Designing a Nanobody Against ThiS: Reading an Interface Edit by Edit

The target is the thiamine biosynthesis protein ThiS from Flammeovirga, a small sulfur carrier; the sequence here may be one domain of it. The site poses a mixed chemical problem. Two acidic residues, D40 and E41, sit beside greasy I42, with A35, A37 and V62 close by. K45 adds a positive charge at one side, while N6, N7, H58 and T60 offer polar surface. A binder has to satisfy charge and grease within a few residues of each other.

Nothing here was measured at the bench: the structures and the outcomes alike are computed predictions.

Target sequence: MNITVNNKSVSLPSAYSIAQLLEHMNISVARGTVAVAINDEIISKDLWEKHAITENDHVTIVAPAQGG

The binder is a nanobody, numbered sequentially along the chain shown rather than by an antibody scheme.

Starting binder sequence: EVQLVESGGGLVQPGGSLRLSCAASGRTDGIRIMGWFRQAPGQEREFVALINVRRAVADYSDSAKGRFTISRDNAKNTVYLQMNSLKPEDTGVYFCAARERSDDFDFYWGQGTQVTVSS

This is the structural model for those sequences.
């Protein structure tokens, strides 16, 4: 399965949920300061465990950063 | 092409409220997501609230959930952040942010408005 994450190509071994993708990319969500958009739509964190990522999805992960 | 102007920041006592406004101008028809980030001195810039422009679906950081509400003007291109029950840890510069379609993953940023919560 091929997707983009923050405009970088990512190949996944199988269908992942948003929650599984975040774990796969080693992104900590413990502070509650992460947001996710798929195809320009914010997906509420309450849905991350069940929301399936599909082929060619454009995923944006918004996490704390010093620079823009 | 896109300009964001924040207003509504200020000094407030703990437990108080503020309402931030952000007006977008310029080539705004491609904007899909708007919202607010904040940054305290020595800290990373962090997400506070984001809202979908086409659908009234929002997400909040854990620190904002239950206290802050993001909303959008019916005329669009303006978003608000109602901040209630403010705490000293909410102190920082609040930046309005907007994002265009997926081919441009970066946010446009405003210049920021200072929020200080102090007794």
């Amino acid at each position: 399965m091929n997707i983009t994450v923050n405009n970088k190509s990512v190949s996944l071994p199988s269908a992942y949920s948003i929650a599984q993708l975040l774990e796969h990319m080693n992104i900590s969500v413990a502070r509650g300061t992460v947001a996710v958009a798929i195809n320009d739509e914010i997906i509420s964190k309450d849905l991350w465990e069940k929301h399936a990522i599909t082929e060619n999805d454009h995923v944006t992960i918004v996490a704390p950063a010093q620079g823009g | 092409e896109v300009q964001l102007v924040e207003s509504g920041g200020g000094l407030v006592q703990p437990g108080g409220s503020l309402r931030l406004s952000c007006a977008a101008s310029g080539r705004t028809d491609g904007i899909r997501i708007m919202g607010w980030f904040r940054q305290a001195p020595g800290q990373e810039r962090e997400f506070v609230a984001l809202i979908n422009v086409r659908r009234a679906v929002a997400d909040y950081s854990d620190s904002a959930k239950g206290r802050f509400t993001i909303s959008r003007d019916n005329a669009k291109n303006t978003v608000y952040l109602q901040m209630n029950s403010l705490k000293p840890e909410d102190t920082g510069v609040y930046f309005c942010a907007a994002r265009e379609r997926s081919d441009d993953f970066d946010f446009y940023w405003g210049q920021g408005t200072q929020v200080t919560v102090s007794s």

At the start, the binder's L50 and N52 in CDR2 meet I42, D59 pairs with K45, and R32 in CDR1 lies against D40. Framework F47 covers T33, V34 and A35. Every round edits the incumbent, meaning the best design so far. Before reading each result, try to guess it.

Round 1 takes two CDR3 edits, R101->A and F105->S. The sequence containing them is predicted to bind the target with about unchanged tightness, so the incumbent stays. R101 makes only marginal contact with the target's D40, and A101 does no more. F105 has no steady partner, and S105 merely grazes N7. Probably neither side chain had much to lose.

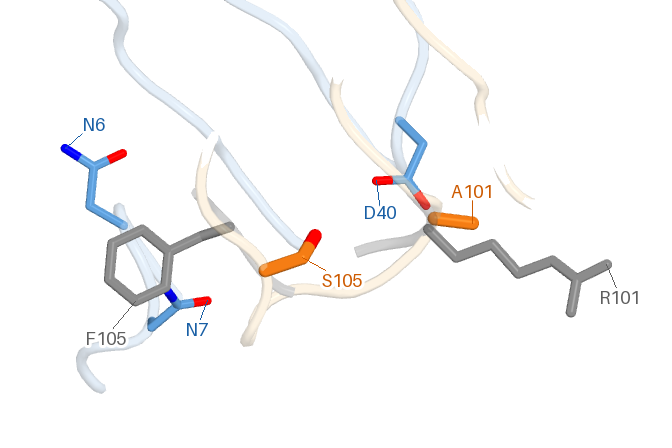
R101->A and F105->S near target residues N6, N7 and D40, with the old side chains gray, the new ones orange and the target's residues blue. Only one of the repeated predictions is pictured each time, with dashes for its possible hydrogen bonds; some don't hold up in repeat predictions, and the text doesn't count them.

Round 2 pairs N52->S in CDR2 with D103->P in CDR3. Together they render the binder more potent at binding the target, by prediction, and both are carried forward. N52 packs on E41 and I42, and its side chain hydrogen-bonds to the backbone of I42. S52 keeps that bond and adds one to E41. D103 hardly touches N7, whereas P103 hydrogen-bonds to it through its own backbone. F105 now rests on N6. The small, polar serine seems to suit the acidic edge, though the pair can't be separated.

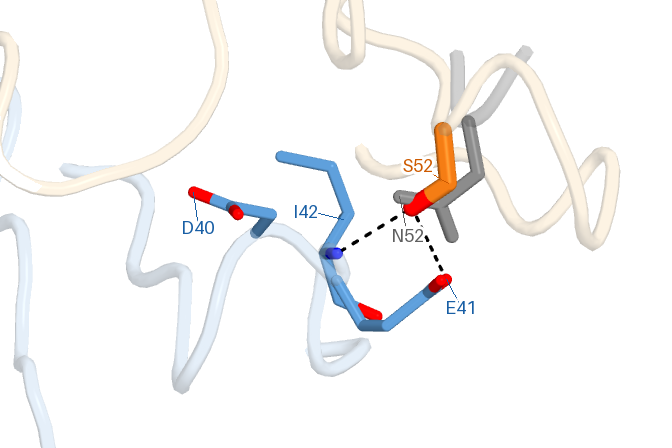
N52->S beside target residues D40, E41 and I42.

Round 3: let's talk about I51->W in CDR2 and S102->K in CDR3. The prediction is that they hurt binding to the target badly, and the incumbent stays. I51 has slight contact with I42; S102 hydrogen-bonds to D40 through both backbone and side chain, and lies against H58. The model finds no reliable placement for the variant, so there are no new contacts to read. Tryptophan's bulk may be too much for position 51.

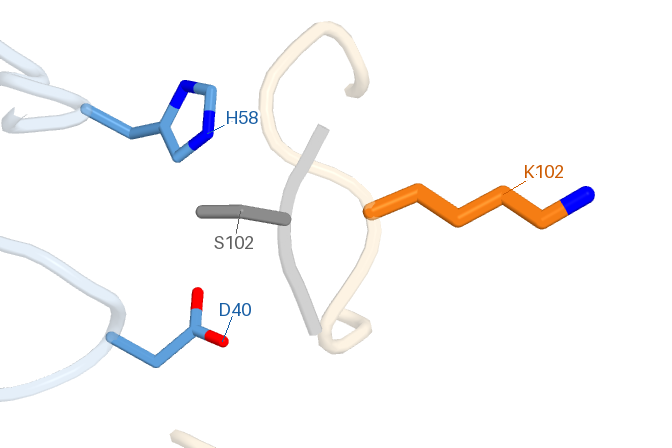
S102->K beside target residues D40 and H58.

Round 4 brings R32->Y in CDR1 and D104->S in CDR3. Once they are introduced, the interaction between this binder and the target is predicted to weaken, and the incumbent stays. Y32 still packs on D40, as R32 does, and residue 104 has no steady contact either way. Elsewhere R54 gains a salt bridge with E41, but L50 loses I42. One likely cost is the positive charge that R32 holds beside acidic D40.

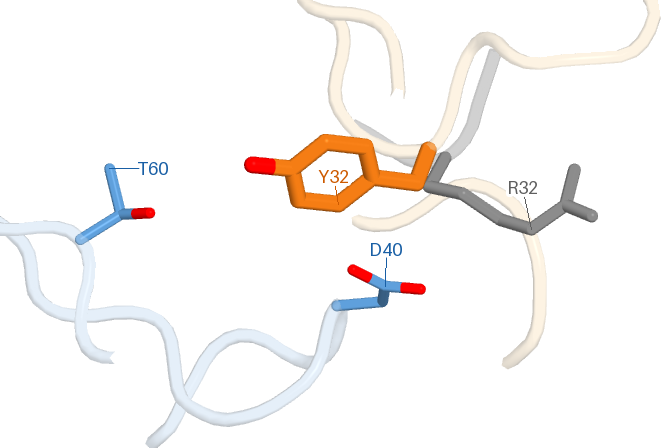
R32->Y near target residues D40 and T60.

Round 5 tries S52->R in CDR2 with R101->E in CDR3. In this variant, the interaction with the target is predicted to be greatly weakened, and the incumbent stays. S52 bonds to E41 and to the backbone of I42, while R101 only brushes D40. The variant's pose is too uncertain to show what replaces them. Arginine could in principle pair with E41, but it is far larger than serine, and that size may be the trouble.

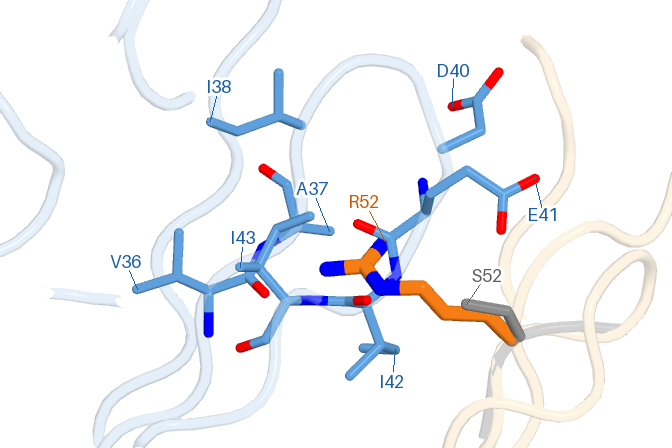
S52->R, laid onto the earlier design's pose, among target residues D40, E41, I42 and their neighbors.

Round 6 combines L50->E in CDR2 with D104->F in CDR3. Once both are in the sequence, affinity is expected to be much lower, so the incumbent stays. L50 packs on I42 and V62, two greasy target residues; D104 has no steady partner. The variant settles into no trustworthy pose. A charged glutamate is a poor match for a greasy patch, which probably accounts for part of the loss.

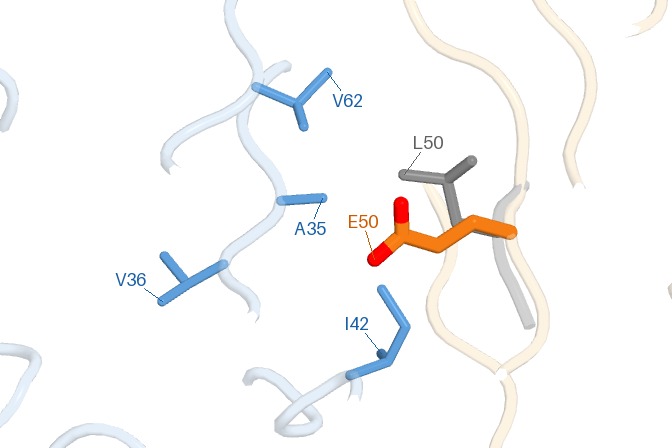
L50->E, laid onto the earlier design's pose, near target residues A35, V36, I42 and V62.

Round 7 has two CDR2 edits, L50->Y and V57->T. The sequence containing them is predicted to bind the target far more loosely, and the incumbent stays. The contacts alone would not suggest this. Y50 keeps I42 and V62 and adds A35, while T57 hydrogen-bonds to E41 and to the backbone of I42, where V57 had only a light touch. I33 does lose D40, and F47 loses V34. Perhaps tyrosine is too large for leucine's place, but the contacts don't settle it.

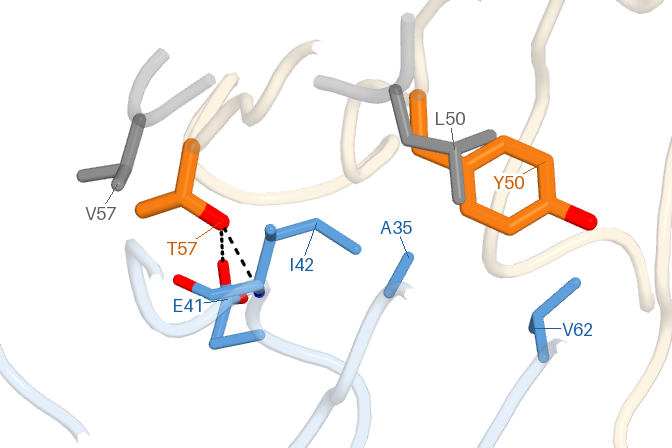
L50->Y and V57->T near target residues A35, E41, I42 and V62.

Round 8 stays in CDR2 with S52->K and V57->L. The pair renders the binder much less potent at binding the target, by prediction, and the incumbent stays. S52 gives up its bonds to E41 and the I42 backbone, and V57 its slight contact with I42; no dependable pose shows what follows. Like arginine, lysine is long and positively charged, and its charge does not appear to make up for its size here.

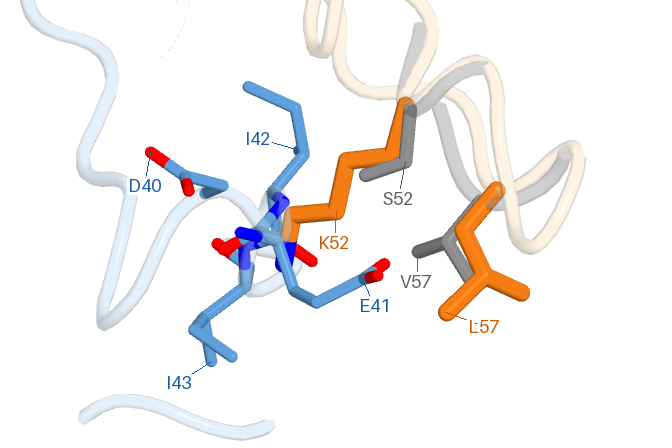
S52->K and V57->L, laid onto the earlier design's pose, near target residues D40, E41, I42 and I43.

Round 9: let's talk about S52->R and R55->E, again in CDR2. They are predicted to hurt binding to the target severely, and the incumbent stays. R55 packs on E41, next to the contacts S52 makes. Once more the variant has no pose worth interpreting. Besides the bulk of R52, E55 would put a negative charge near the target's own E41, where repulsion is likely.

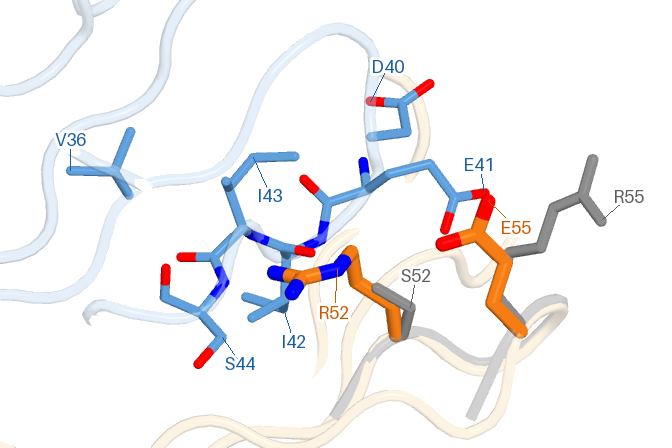
S52->R and R55->E, laid onto the earlier design's pose, near target residues D40, E41, I42 and their neighbors.

Round 10 joins V57->T in CDR2 to R99->K in CDR3. Once they are introduced, the interaction between this binder and the target is predicted to strengthen, and both edits are carried forward. V57 barely reaches I42, while the side chain of T57 hydrogen-bonds to its backbone. R99 has a salt bridge with D40 and both a hydrogen bond and packing on T60; K99 keeps the salt bridge and the packing. The threonine's new polar contact is a reasonable explanation, though the two edits arrive together.

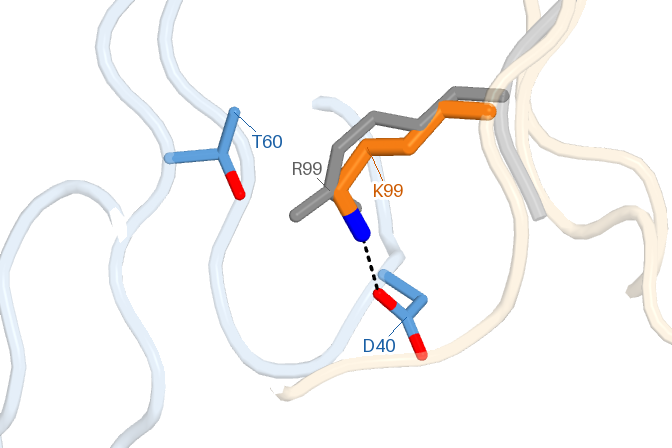
R99->K beside target residues D40 and T60.

Round 11 places A58->T in CDR2 and D104->N in CDR3. In this variant, the interaction with the target is predicted to be strengthened, and both edits are carried forward. Their own contacts hardly change: residue 58 only grazes I42 and S44, and residue 104 has no steady partner. Nearby, T57 now packs on I42 and P103 on H58, but S52 loses its bond to the I42 backbone. The contacts don't clearly explain the gain.

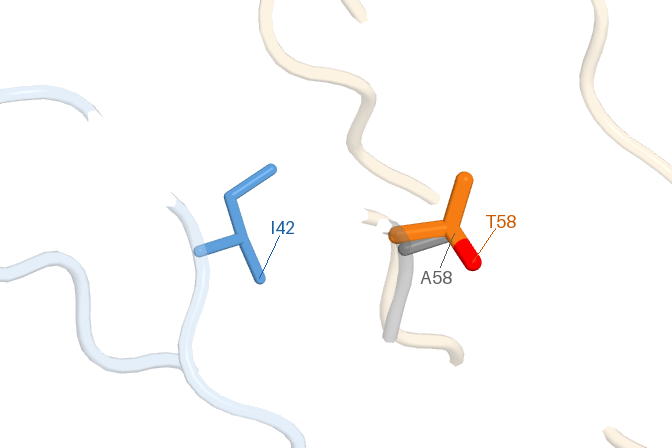
A58->T beside target residue I42.

Round 12 tests S52->N in CDR2 and F105->Y in CDR3. Once both are in the sequence, affinity is expected to be much lower, and the incumbent stays. N52 trades the E41 contacts of S52 for side-chain bonds to the backbones of D40 and I42. Y105 keeps N6 and T60 and adds N7. Meanwhile T57 loses its bonds to E41 and the I42 backbone, and L50 loses I42. Those losses may matter, yet they don't fully account for so large a drop.

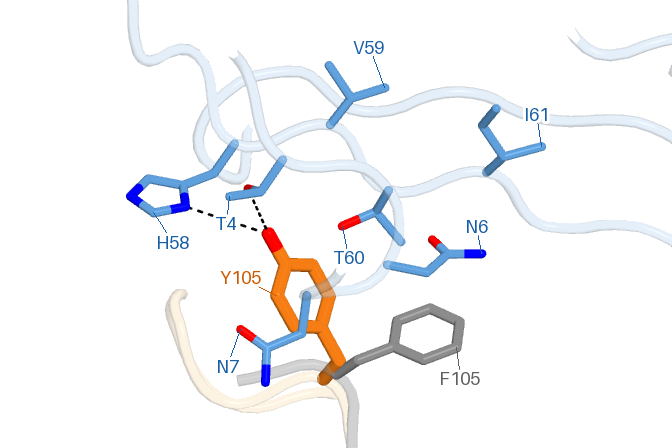
F105->Y among target residues N6, N7, H58, T60 and their neighbors.

Round 13 uses D59->T in CDR2 and S102->R in CDR3. The sequence containing them is predicted to bind the target more loosely, and the incumbent stays. D59 forms a salt bridge with K45 and bonds to its backbone; T59 packs on I42 instead. R102 keeps its backbone bond to D40 and its packing on H58, but not the side-chain bond S102 made to D40. Uncharged threonine cannot replace the salt bridge, a probable part of the cost.

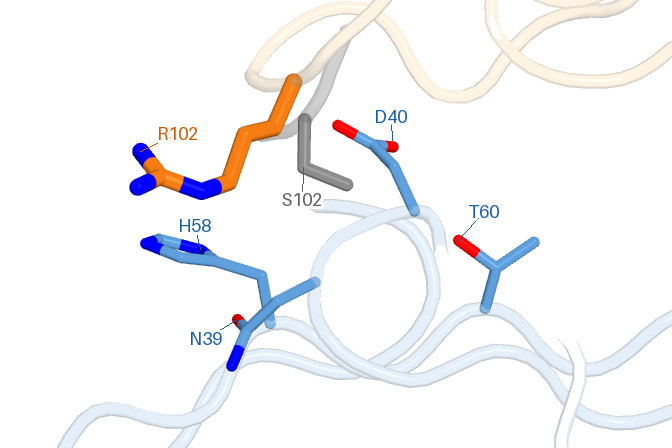
S102->R near target residues N39, D40, H58 and T60.

Round 14 takes D59->E in CDR2 and F105->L in CDR3. The two render the binder less potent at binding the target, by prediction, and the incumbent stays. E59 still bonds to the backbone of K45 but loses the salt bridge and the packing on S44. L105 packs on N6 and N7 but no longer on T60. Glutamate has the same charge as aspartate, so its extra length may be what fits less well.

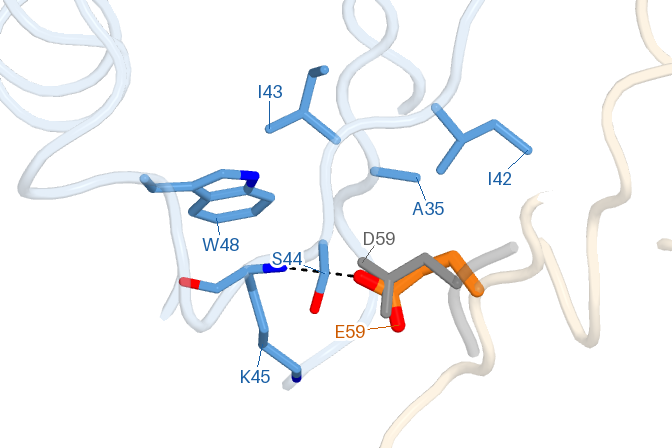
D59->E near target residues I42, S44, K45, W48 and their neighbors.

Round 15: let's talk about I33->L in CDR1 and S52->D in CDR2. They are predicted to hurt binding to the target, and the incumbent stays. L33 leaves D40 for A37 and I42. D52 packs on E41 and I42 and bonds to the I42 backbone, but it loses the hydrogen bond S52 made to E41. A negative charge set against acidic E41 is probably unwelcome.

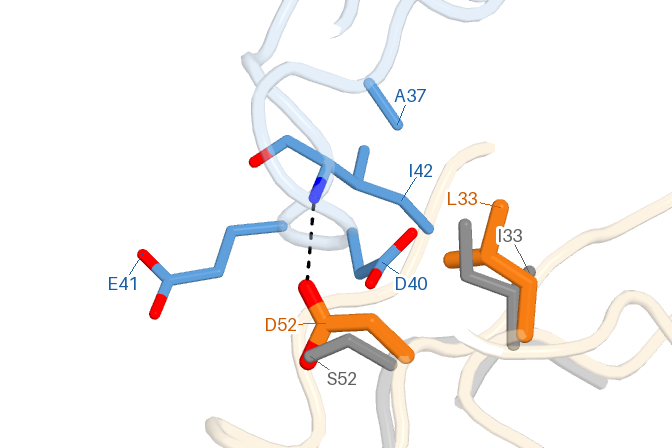
I33->L and S52->D near target residues A37, D40, E41 and I42.

Round 16 pairs R32->W in CDR1 with F105->G in CDR3. Once they are introduced, the interaction between this binder and the target is predicted to weaken sharply, and the incumbent stays. W32 packs on A37, D40 and T60, more than R32 manages. G105 has no steady contact, where F105 packed on N6 and T60; F37 also loses V62. Glycine has no side chain to fill the aromatic ring's place, a likely share of the loss.

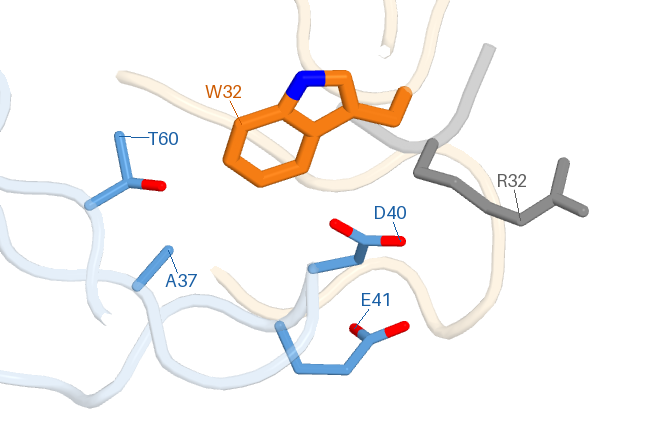
R32->W near target residues A37, D40, E41 and T60.

The best design is therefore the incumbent from round 11, carrying N52->S, V57->T, A58->T, R99->K, D103->P and D104->N. It is predicted to bind far better than the start, with a confidently modelled interface.

Final binder sequence: EVQLVESGGGLVQPGGSLRLSCAASGRTDGIRIMGWFRQAPGQEREFVALISVRRATTDYSDSAKGRFTISRDNAKNTVYLQMNSLKPEDTGVYFCAAKERSPNFDFYWGQGTQVTVSS

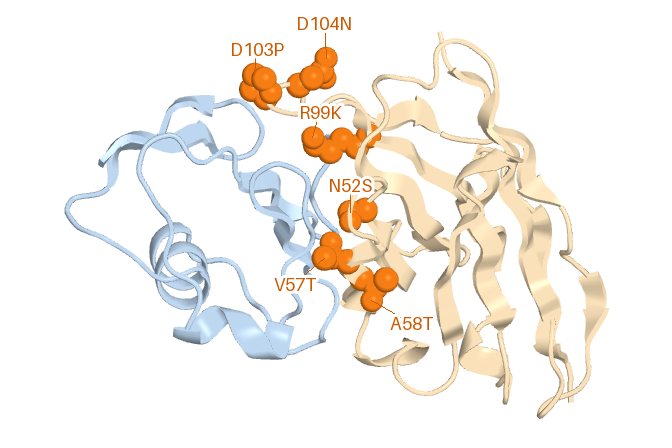
The whole final complex, with the target pale blue, the binder pale orange, and the side chains that differ from the start shown as orange spheres.

What does this target want from a binder? Every round changed two residues at once, so these lessons are what the predictions favor, not isolated effects. Against I42, they favor a greasy leucine at position 50; glutamate and tyrosine there both came in losing pairs. Beside E41, they favor a small, neutral, polar serine at 52. Arginine, lysine, aspartate and asparagine all lost in its place, so neither adding charge nor adding size looks promising. Threonine at 57 can bond to the I42 backbone, but it won in one pairing and lost in another.

Around D40, the predictions favor positive charge at 32 and 99, with a compact serine at 102. Tyrosine and tryptophan at 32, and lysine and arginine at 102, all came in losing pairs. For K45, aspartate at 59 looks better than threonine or the longer glutamate. Phenylalanine at 105 covers N6 and T60 in the final design, and leucine, tyrosine and glycine each lost there; serine was neutral only in the starting design, where the ring had no steady contact. Proline at 103 reaches H58, though it was tried only once.

Framework F37 and F47 cover V62 and the T33 to A35 stretch, and were never edited. The gains that came with T58 and N104 remain unexplained. Above all, avoid large side chains in tight places, negative charge facing D40 and E41, and charge set against the greasy patch. And don't judge an edit by how many contacts it gains: several variants here gained contacts and were still predicted to bind worse.